A cysteine sits on a helix of the target, a DUF4326 domain-containing protein from Hyphomicrobiales, in a surface that mixes glutamates with aliphatic side chains. The binder facing this surface is a nanobody.

Target sequence: MTKPVRIQLLRKRGFRLEEASLAANGLLAMNVARPGRWGNPWKVKVRGRFHDTNAAAWAGAHDQEINYPFHRTQADAARRAAECYESALCEGRLTRVKIEEVTELRGSNLACWCSLDMPCHADVLLRLANPETIEDVHG

Starting nanobody: QVQLQESGGGLVQAGGSLRLSCKASGIIFEEFIFTWYRQAPGKERELVALIVNVGYKLTVDSVKGRFTISRDNVQNTVYLEMNNLKPEDTAVYYCNAGRIFLRTSYWGQGTQVTVSS

Here is the predicted structure of the unmutated complex.
Amino acid sequence: MTKPVRIQLLRKRGFRLEEASLAANGLLAMNVARPGRWGNPWKVKVRGRFHDTNAAAWAGAHDQEINYPFHRTQADAARRAAECYESALCEGRLTRVKIEEVTELRGSNLACWCSLDMPCHADVLLRLANPETIEDVHG
Amino acid sequence: QVQLQESGGGLVQAGGSLRLSCKASGIIFEEFIFTWYRQAPGKERELVALIVNVGYKLTVDSVKGRFTISRDNVQNTVYLEMNNLKPEDTAVYYCNAGRIFLRTSYWGQGTQVTVSS
């Protein structure tokens, strides 16, 4: 059974999501990036040499950005954003999506702008939508 | 120190019932996704059921309608109620508590379920 994966959206000439997704593993993709309803309301912002994680507000509420403790790396800020998304989804605090709707993503690759080597809310969605593929829980 | 302690396994006749328990300590129970897995001799470990804090739960097709996962946030315990048991349900059943971004998950030692014909 083919395991769904993340697909990085690219802003380059000629990029087509369907082609990239099919080339990766033969699956079609769903876009889970902002501004769609699956988008992560927590964003990473760059402030000079530091990285922040800011909430846009509770799950589709807009523009309640809060300065967050500065992170030394972009990866740490991205991890915090993904952790906030995981908590909000699992605790029912997102307003645009409910966790029961995660089954709509089952069997699809998930696309977002995040670099594939960075933590991303798409990792949360992949795991919850495709629990049978959790073979890498060897701790 | 995190501990997951499974209990409730045993020997049962086909058509019978068992309830497995997984008691968790040393974690903030509400923050974890809990999954039951099973592994029969000579087979790969397979997911059986999953439950999230807000009651999102899923069972695989092979046990749908026979197994029910639930949780008790007061007792920090996850249950797997198994009804109409069949010989092919014979396996060691494992409880797992996971968090995606810690890359660390916690496993119990397993409890044996044996269903005789």

All structures and outcomes here come from calculation, not experiment. Residues are numbered sequentially along each chain, not by an antibody scheme. Each trial is compared with the parent, the best design up to that point.

In the starting model, CDR1 and CDR2 cover target Cys90, and CDR2 extends over target Ile99. CDR3 lies against the target helices bearing Glu86 and Val124, while the framework meets target Pro131 and Glu132.

## Trial 1: Positions 33 and 53

Changing isoleucine 33 to methionine and asparagine 53 to histidine gives a predicted loss. In the parent, Ile33 rests against target Cys90, and Asn53 grazes target Cys90 and Glu91. The variant cannot be placed reliably. Crowding near the cysteine is plausible, but neither replacement can be blamed individually.

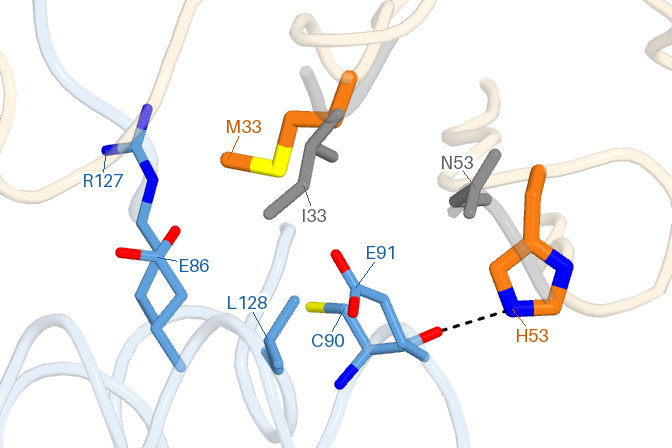
Isoleucine 33 to methionine and asparagine 53 to histidine near target Cys90 and Glu91, with old side chains gray, new ones orange and target residues blue. Dashes in these pictures mark polar contacts in a single prediction; a bond that most other predictions lack is treated as absent in the text.

## Trial 2: Position 54

Valine 54 to tyrosine scores below the parent. The valine touches target Cys90, Glu91 and Ile99, whereas the variant has no dependable binding pose. A large, rigid ring may be hard to accommodate here.

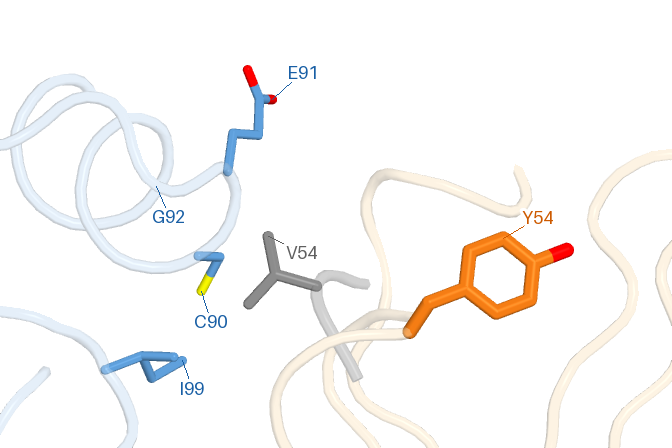
Valine 54 to tyrosine, with target Cys90, Glu91 and Ile99.

## Trial 3: Position 56

Tyrosine 56 to glycine is strongly disfavored by the calculation. The tyrosine lies across target Ile99, Glu100 and Thr103, and without it no convincing complex emerges. Glycine removes that packing surface and probably loosens CDR2.

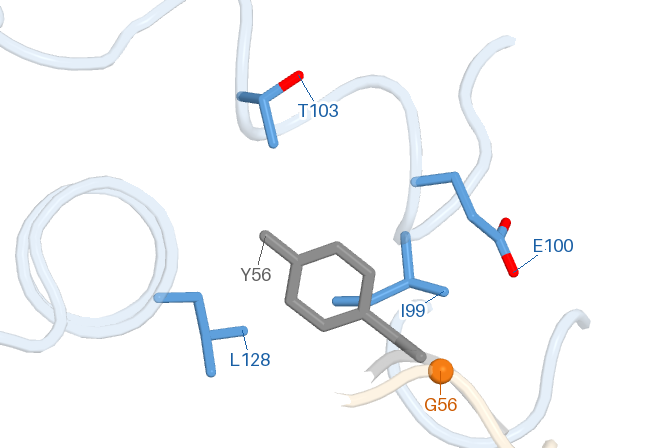
Tyrosine 56 to glycine, beside target Ile99, Glu100 and Thr103.

## Trial 4: Positions 54 and 58

Together, valine 54 to leucine and leucine 58 to threonine give a predicted gain. Binder Leu54 still touches target Cys90 and Glu91, and the smaller Thr58 stays against target Pro131. Elsewhere, binder Arg99 forms a salt bridge with target Glu91, while binder Leu50 and Phe101 reach target Leu128 and Arg79, respectively. The benefit may lie in this wider adjustment and cannot be assigned to either replacement. Both are carried forward.

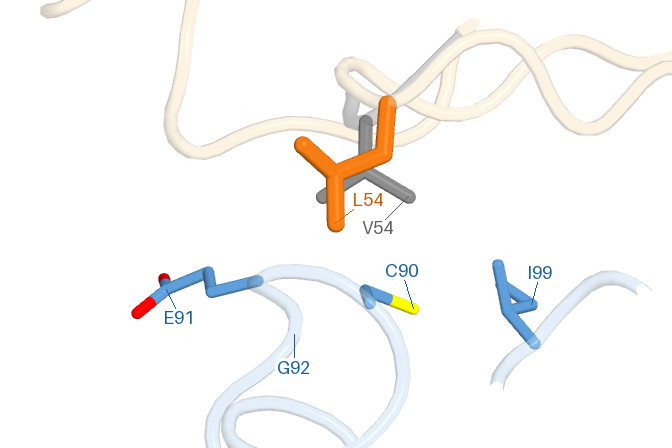
Valine 54 to leucine, with target Cys90, Glu91 and Ile99.

## Trial 5: Positions 56 and 101

Pairing tyrosine 56 to glycine with phenylalanine 101 to isoleucine produces a large predicted loss. In this parent, Tyr56 contacts target Ile99, Val102 and Leu128 and hydrogen-bonds to the backbone of that leucine. Binder Phe101 covers a separate patch that includes target Ala82 and Val124. The variant's placement is uncertain. Trial 3 suggests that the glycine could suffice for the loss, so the isoleucine cannot be judged from this pair.

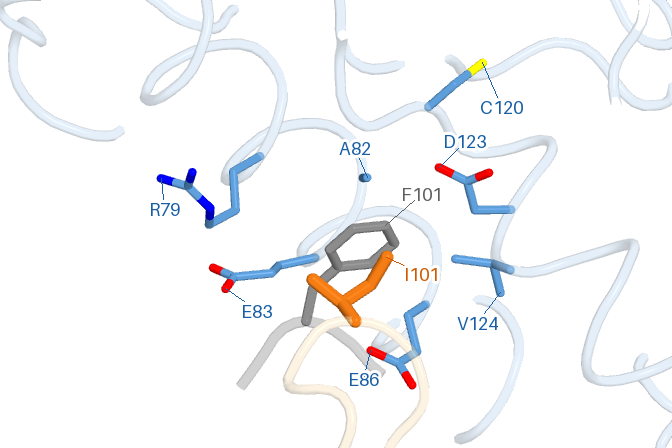
Phenylalanine 101 to isoleucine, among target Arg79, Ala82, Glu83 and Val124.

## Trial 6: Position 56

With tyrosine 56 changed to asparagine, the nanobody is predicted to bind much more weakly, and no reliable pose is found. Asparagine can form hydrogen bonds, but it is probably too short and polar to replace the ring against target Ile99, Val102 and Leu128.

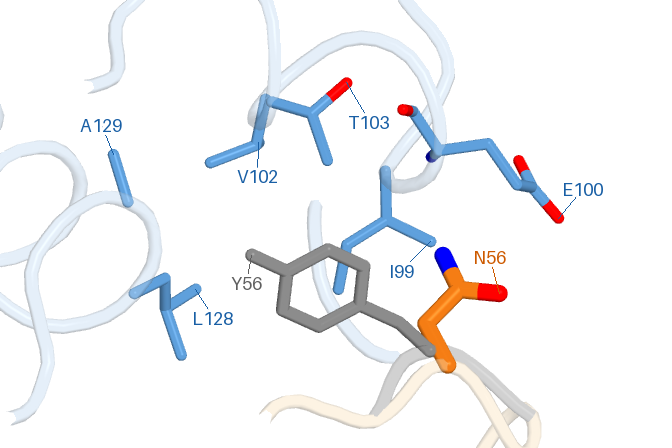
Tyrosine 56 to asparagine, superimposed on the parent's pose near target Ile99, Val102 and Leu128.

## Trial 7: Position 101

Phenylalanine 101 to asparagine scores far below the parent. The phenylalanine nestles among target Arg79, Ala82, Glu83, Pro119, Asp123 and Val124, with backbone hydrogen bonds to target Arg79 and Glu86. The variant yields no trustworthy complex. Despite its charged residues, this patch seems to need a nonpolar partner, since burying an amide costs hydrogen bonds to water.

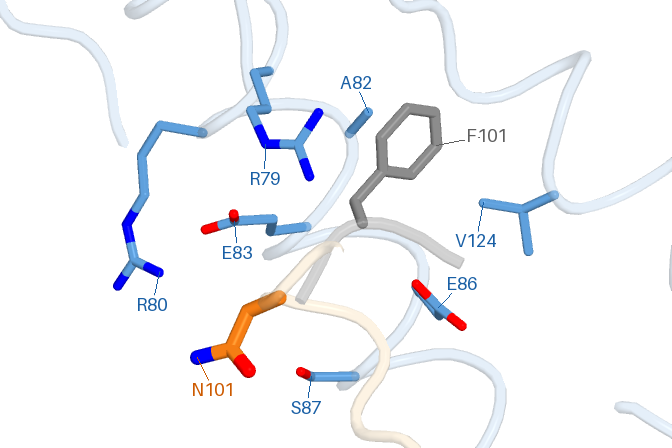
Phenylalanine 101 to asparagine, superimposed on the parent's pose near target Ala82, Glu83 and Val124.

## Trial 8: Position 101

On its own, phenylalanine 101 to isoleucine brings a large predicted gain. Isoleucine keeps the packing with target Arg79, Ala82, Glu83 and Val124 and the backbone hydrogen bond to target Glu86. Binder Leu102 now meets target Glu83, and binder Tyr56 trades target Val102 and Leu128 for Glu100.

The branched side chain covers less of the target than the ring but may fit more comfortably while remaining hydrophobic. The result also points to glycine as the cause of the loss in trial 5. Ile101 enters the parent.

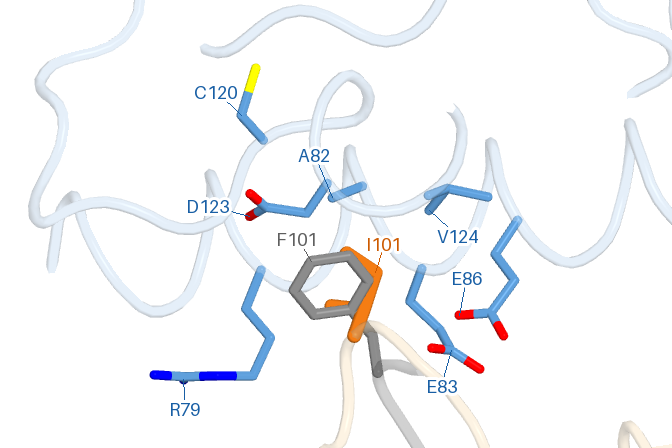
Phenylalanine 101 to isoleucine, with target Arg79, Ala82, Glu86 and Val124.

## Trial 9: Position 103

The calculation disfavors arginine 103 to tyrosine. The side chain's contact moves from target His138 to Val137. Although binder Leu50 picks up target Ile134, binder Tyr37 loses its hydrogen bond to target Arg127, and binder Leu47 and Tyr56 leave target Pro131 and Glu100, respectively. These distant losses may outweigh the new packing.

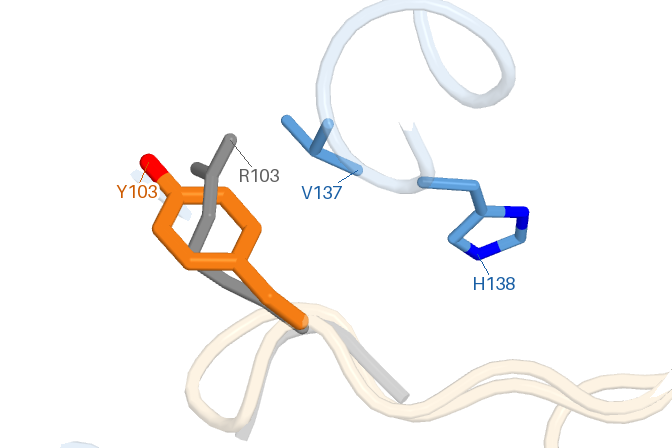
Arginine 103 to tyrosine, beside target Val137 and His138.

## Trial 10: Position 56

Tyrosine 56 to leucine scores about level with the parent. Leucine lies against target Ile99 and Leu128 but gives up the hydrogen bond to the latter's backbone, and other contacts are gained and lost across the interface. Set beside glycine and asparagine, it suggests that hydrophobic packing matters more here than that bond. The parent keeps Tyr56.

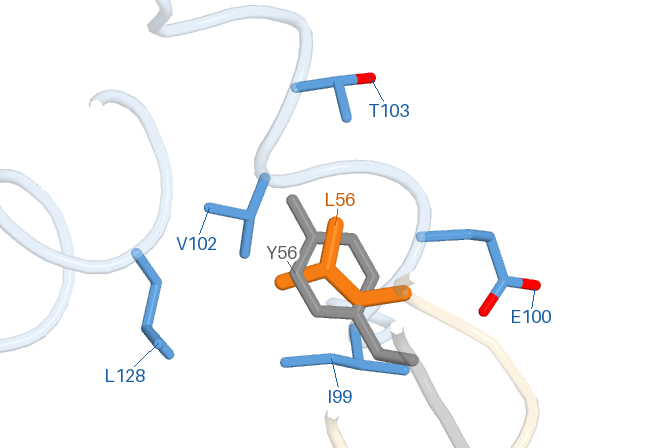
Tyrosine 56 to leucine, with target Ile99, Thr103 and Leu128.

## Trial 11: Position 52

A change of valine 52 to leucine leads to a large predicted loss. Valine sits against target Cys90 and Ile99, and the leucine variant has no well-defined pose. The space is probably too tight for an extra carbon and different branching.

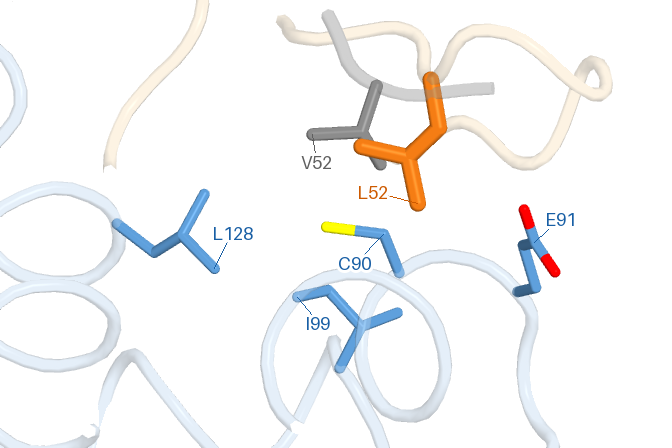
Valine 52 to leucine, near target Cys90, Ile99 and Leu128.

## Trial 12: Position 55

Glycine 55 to asparagine is favored by the calculation. The glycine has no consistent contact, whereas asparagine reaches target Glu100. Binder Asn53 also gains a hydrogen bond to the backbone of target Cys90, and binder Tyr56 returns from target Glu100 to Val102 and Leu128. Binder Leu54 and Thr58 give up some packing, but CDR2 as a whole appears better seated. Asn55 is carried forward.

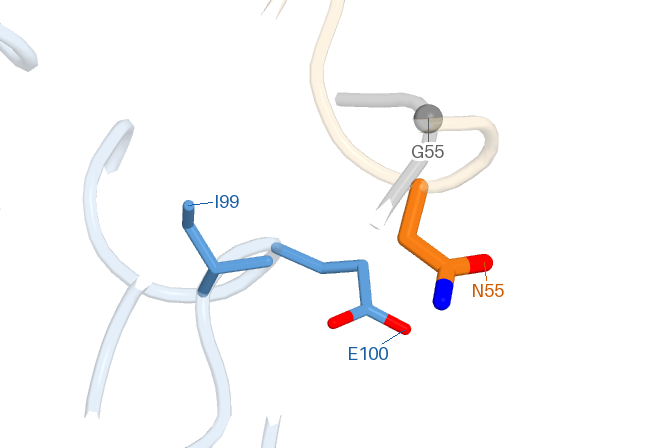
Glycine 55 to asparagine near target Ile99 and Glu100, with the earlier binder superimposed on the new pose.

## Trial 13: Position 31

Glutamate 31 to arginine leaves the prediction essentially unchanged. Either side chain only brushes target Glu91, so the charge reversal probably occurs too far out in solvent to matter. The parent retains Glu31.

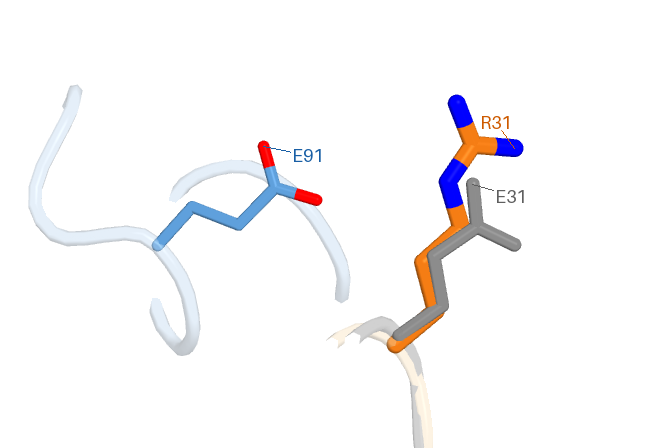
Glutamate 31 to arginine, near target Glu91.

## Trial 14: Position 56

Changing tyrosine 56 to tryptophan is predicted to weaken binding greatly. Tryptophan touches target Ile99, Glu100 and Leu128 but loses Val102 and Thr103, and its hydrogen bond goes to the backbone of target Ile99 instead of Leu128. Binder Asn55 also parts from target Glu100. The larger ring likely overfills a site that accepts tyrosine or leucine.

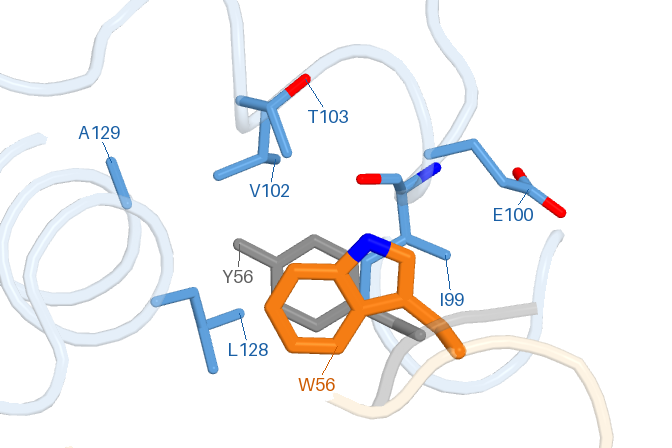
Tyrosine 56 to tryptophan, among target Ile99, Glu100, Val102 and Leu128.

## Trial 15: Position 57

Lysine 57 to proline scores far below the parent. Neither residue makes lasting contact with the target, yet the nanobody shifts. Binder Tyr37, Asn55 and Arg103 lose their respective contacts with target Arg127, Glu100 and His138. Proline restricts the backbone and lacks an amide hydrogen, so it may distort the segment supporting binder Tyr56.

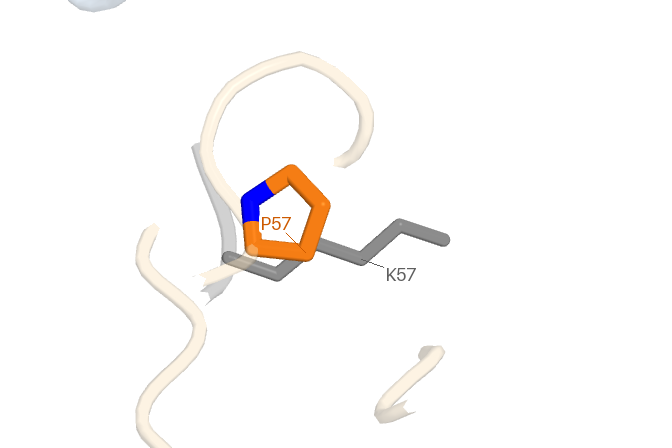
Lysine 57 to proline, with no target residue near enough to be drawn.

## What the target wants

The best design comes from trial 12 and scores far above the start, with a confidently modelled interface. It carries valine 54 to leucine, glycine 55 to asparagine, leucine 58 to threonine and phenylalanine 101 to isoleucine.

Final nanobody: QVQLQESGGGLVQAGGSLRLSCKASGIIFEEFIFTWYRQAPGKERELVALIVNLNYKTTVDSVKGRFTISRDNVQNTVYLEMNNLKPEDTAVYYCNAGRIILRTSYWGQGTQVTVSS

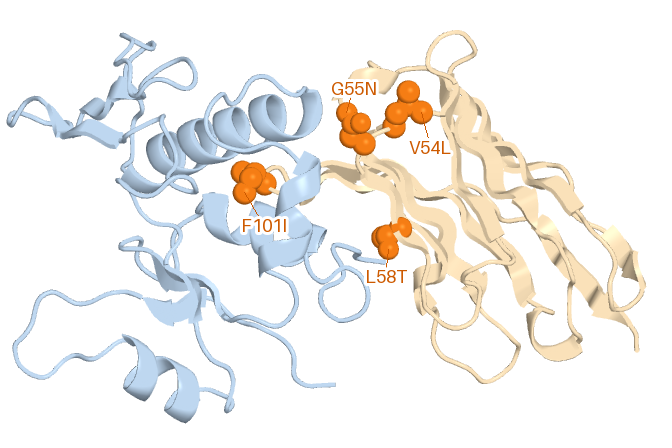
The final complex, with the target pale blue, the binder pale orange and side chains that differ from the start as orange spheres.

The predictions favor hydrophobic side chains of well-matched size, even among the target's many charges. In CDR3, Ile100 and Ile101 cover target Val124 and hydrogen-bond through their backbone to target Glu86. At binder position 101, isoleucine is preferred to phenylalanine, and both to asparagine.

In CDR2, the calculation favors a compact valine at 52 against target Cys90 and Ile99, and tyrosine or leucine at 56 against target Ile99 and Leu128. Asparagines at 53 and 55 extend the interface to the backbone of target Cys90 and to target Glu100. Binder Tyr37, Leu47, Val60 and Arg103 add support along the target's C-terminal stretch.

The predictions argue against glycine, asparagine or tryptophan at binder position 56, leucine at 52, tyrosine at 54 or 103, and proline at 57.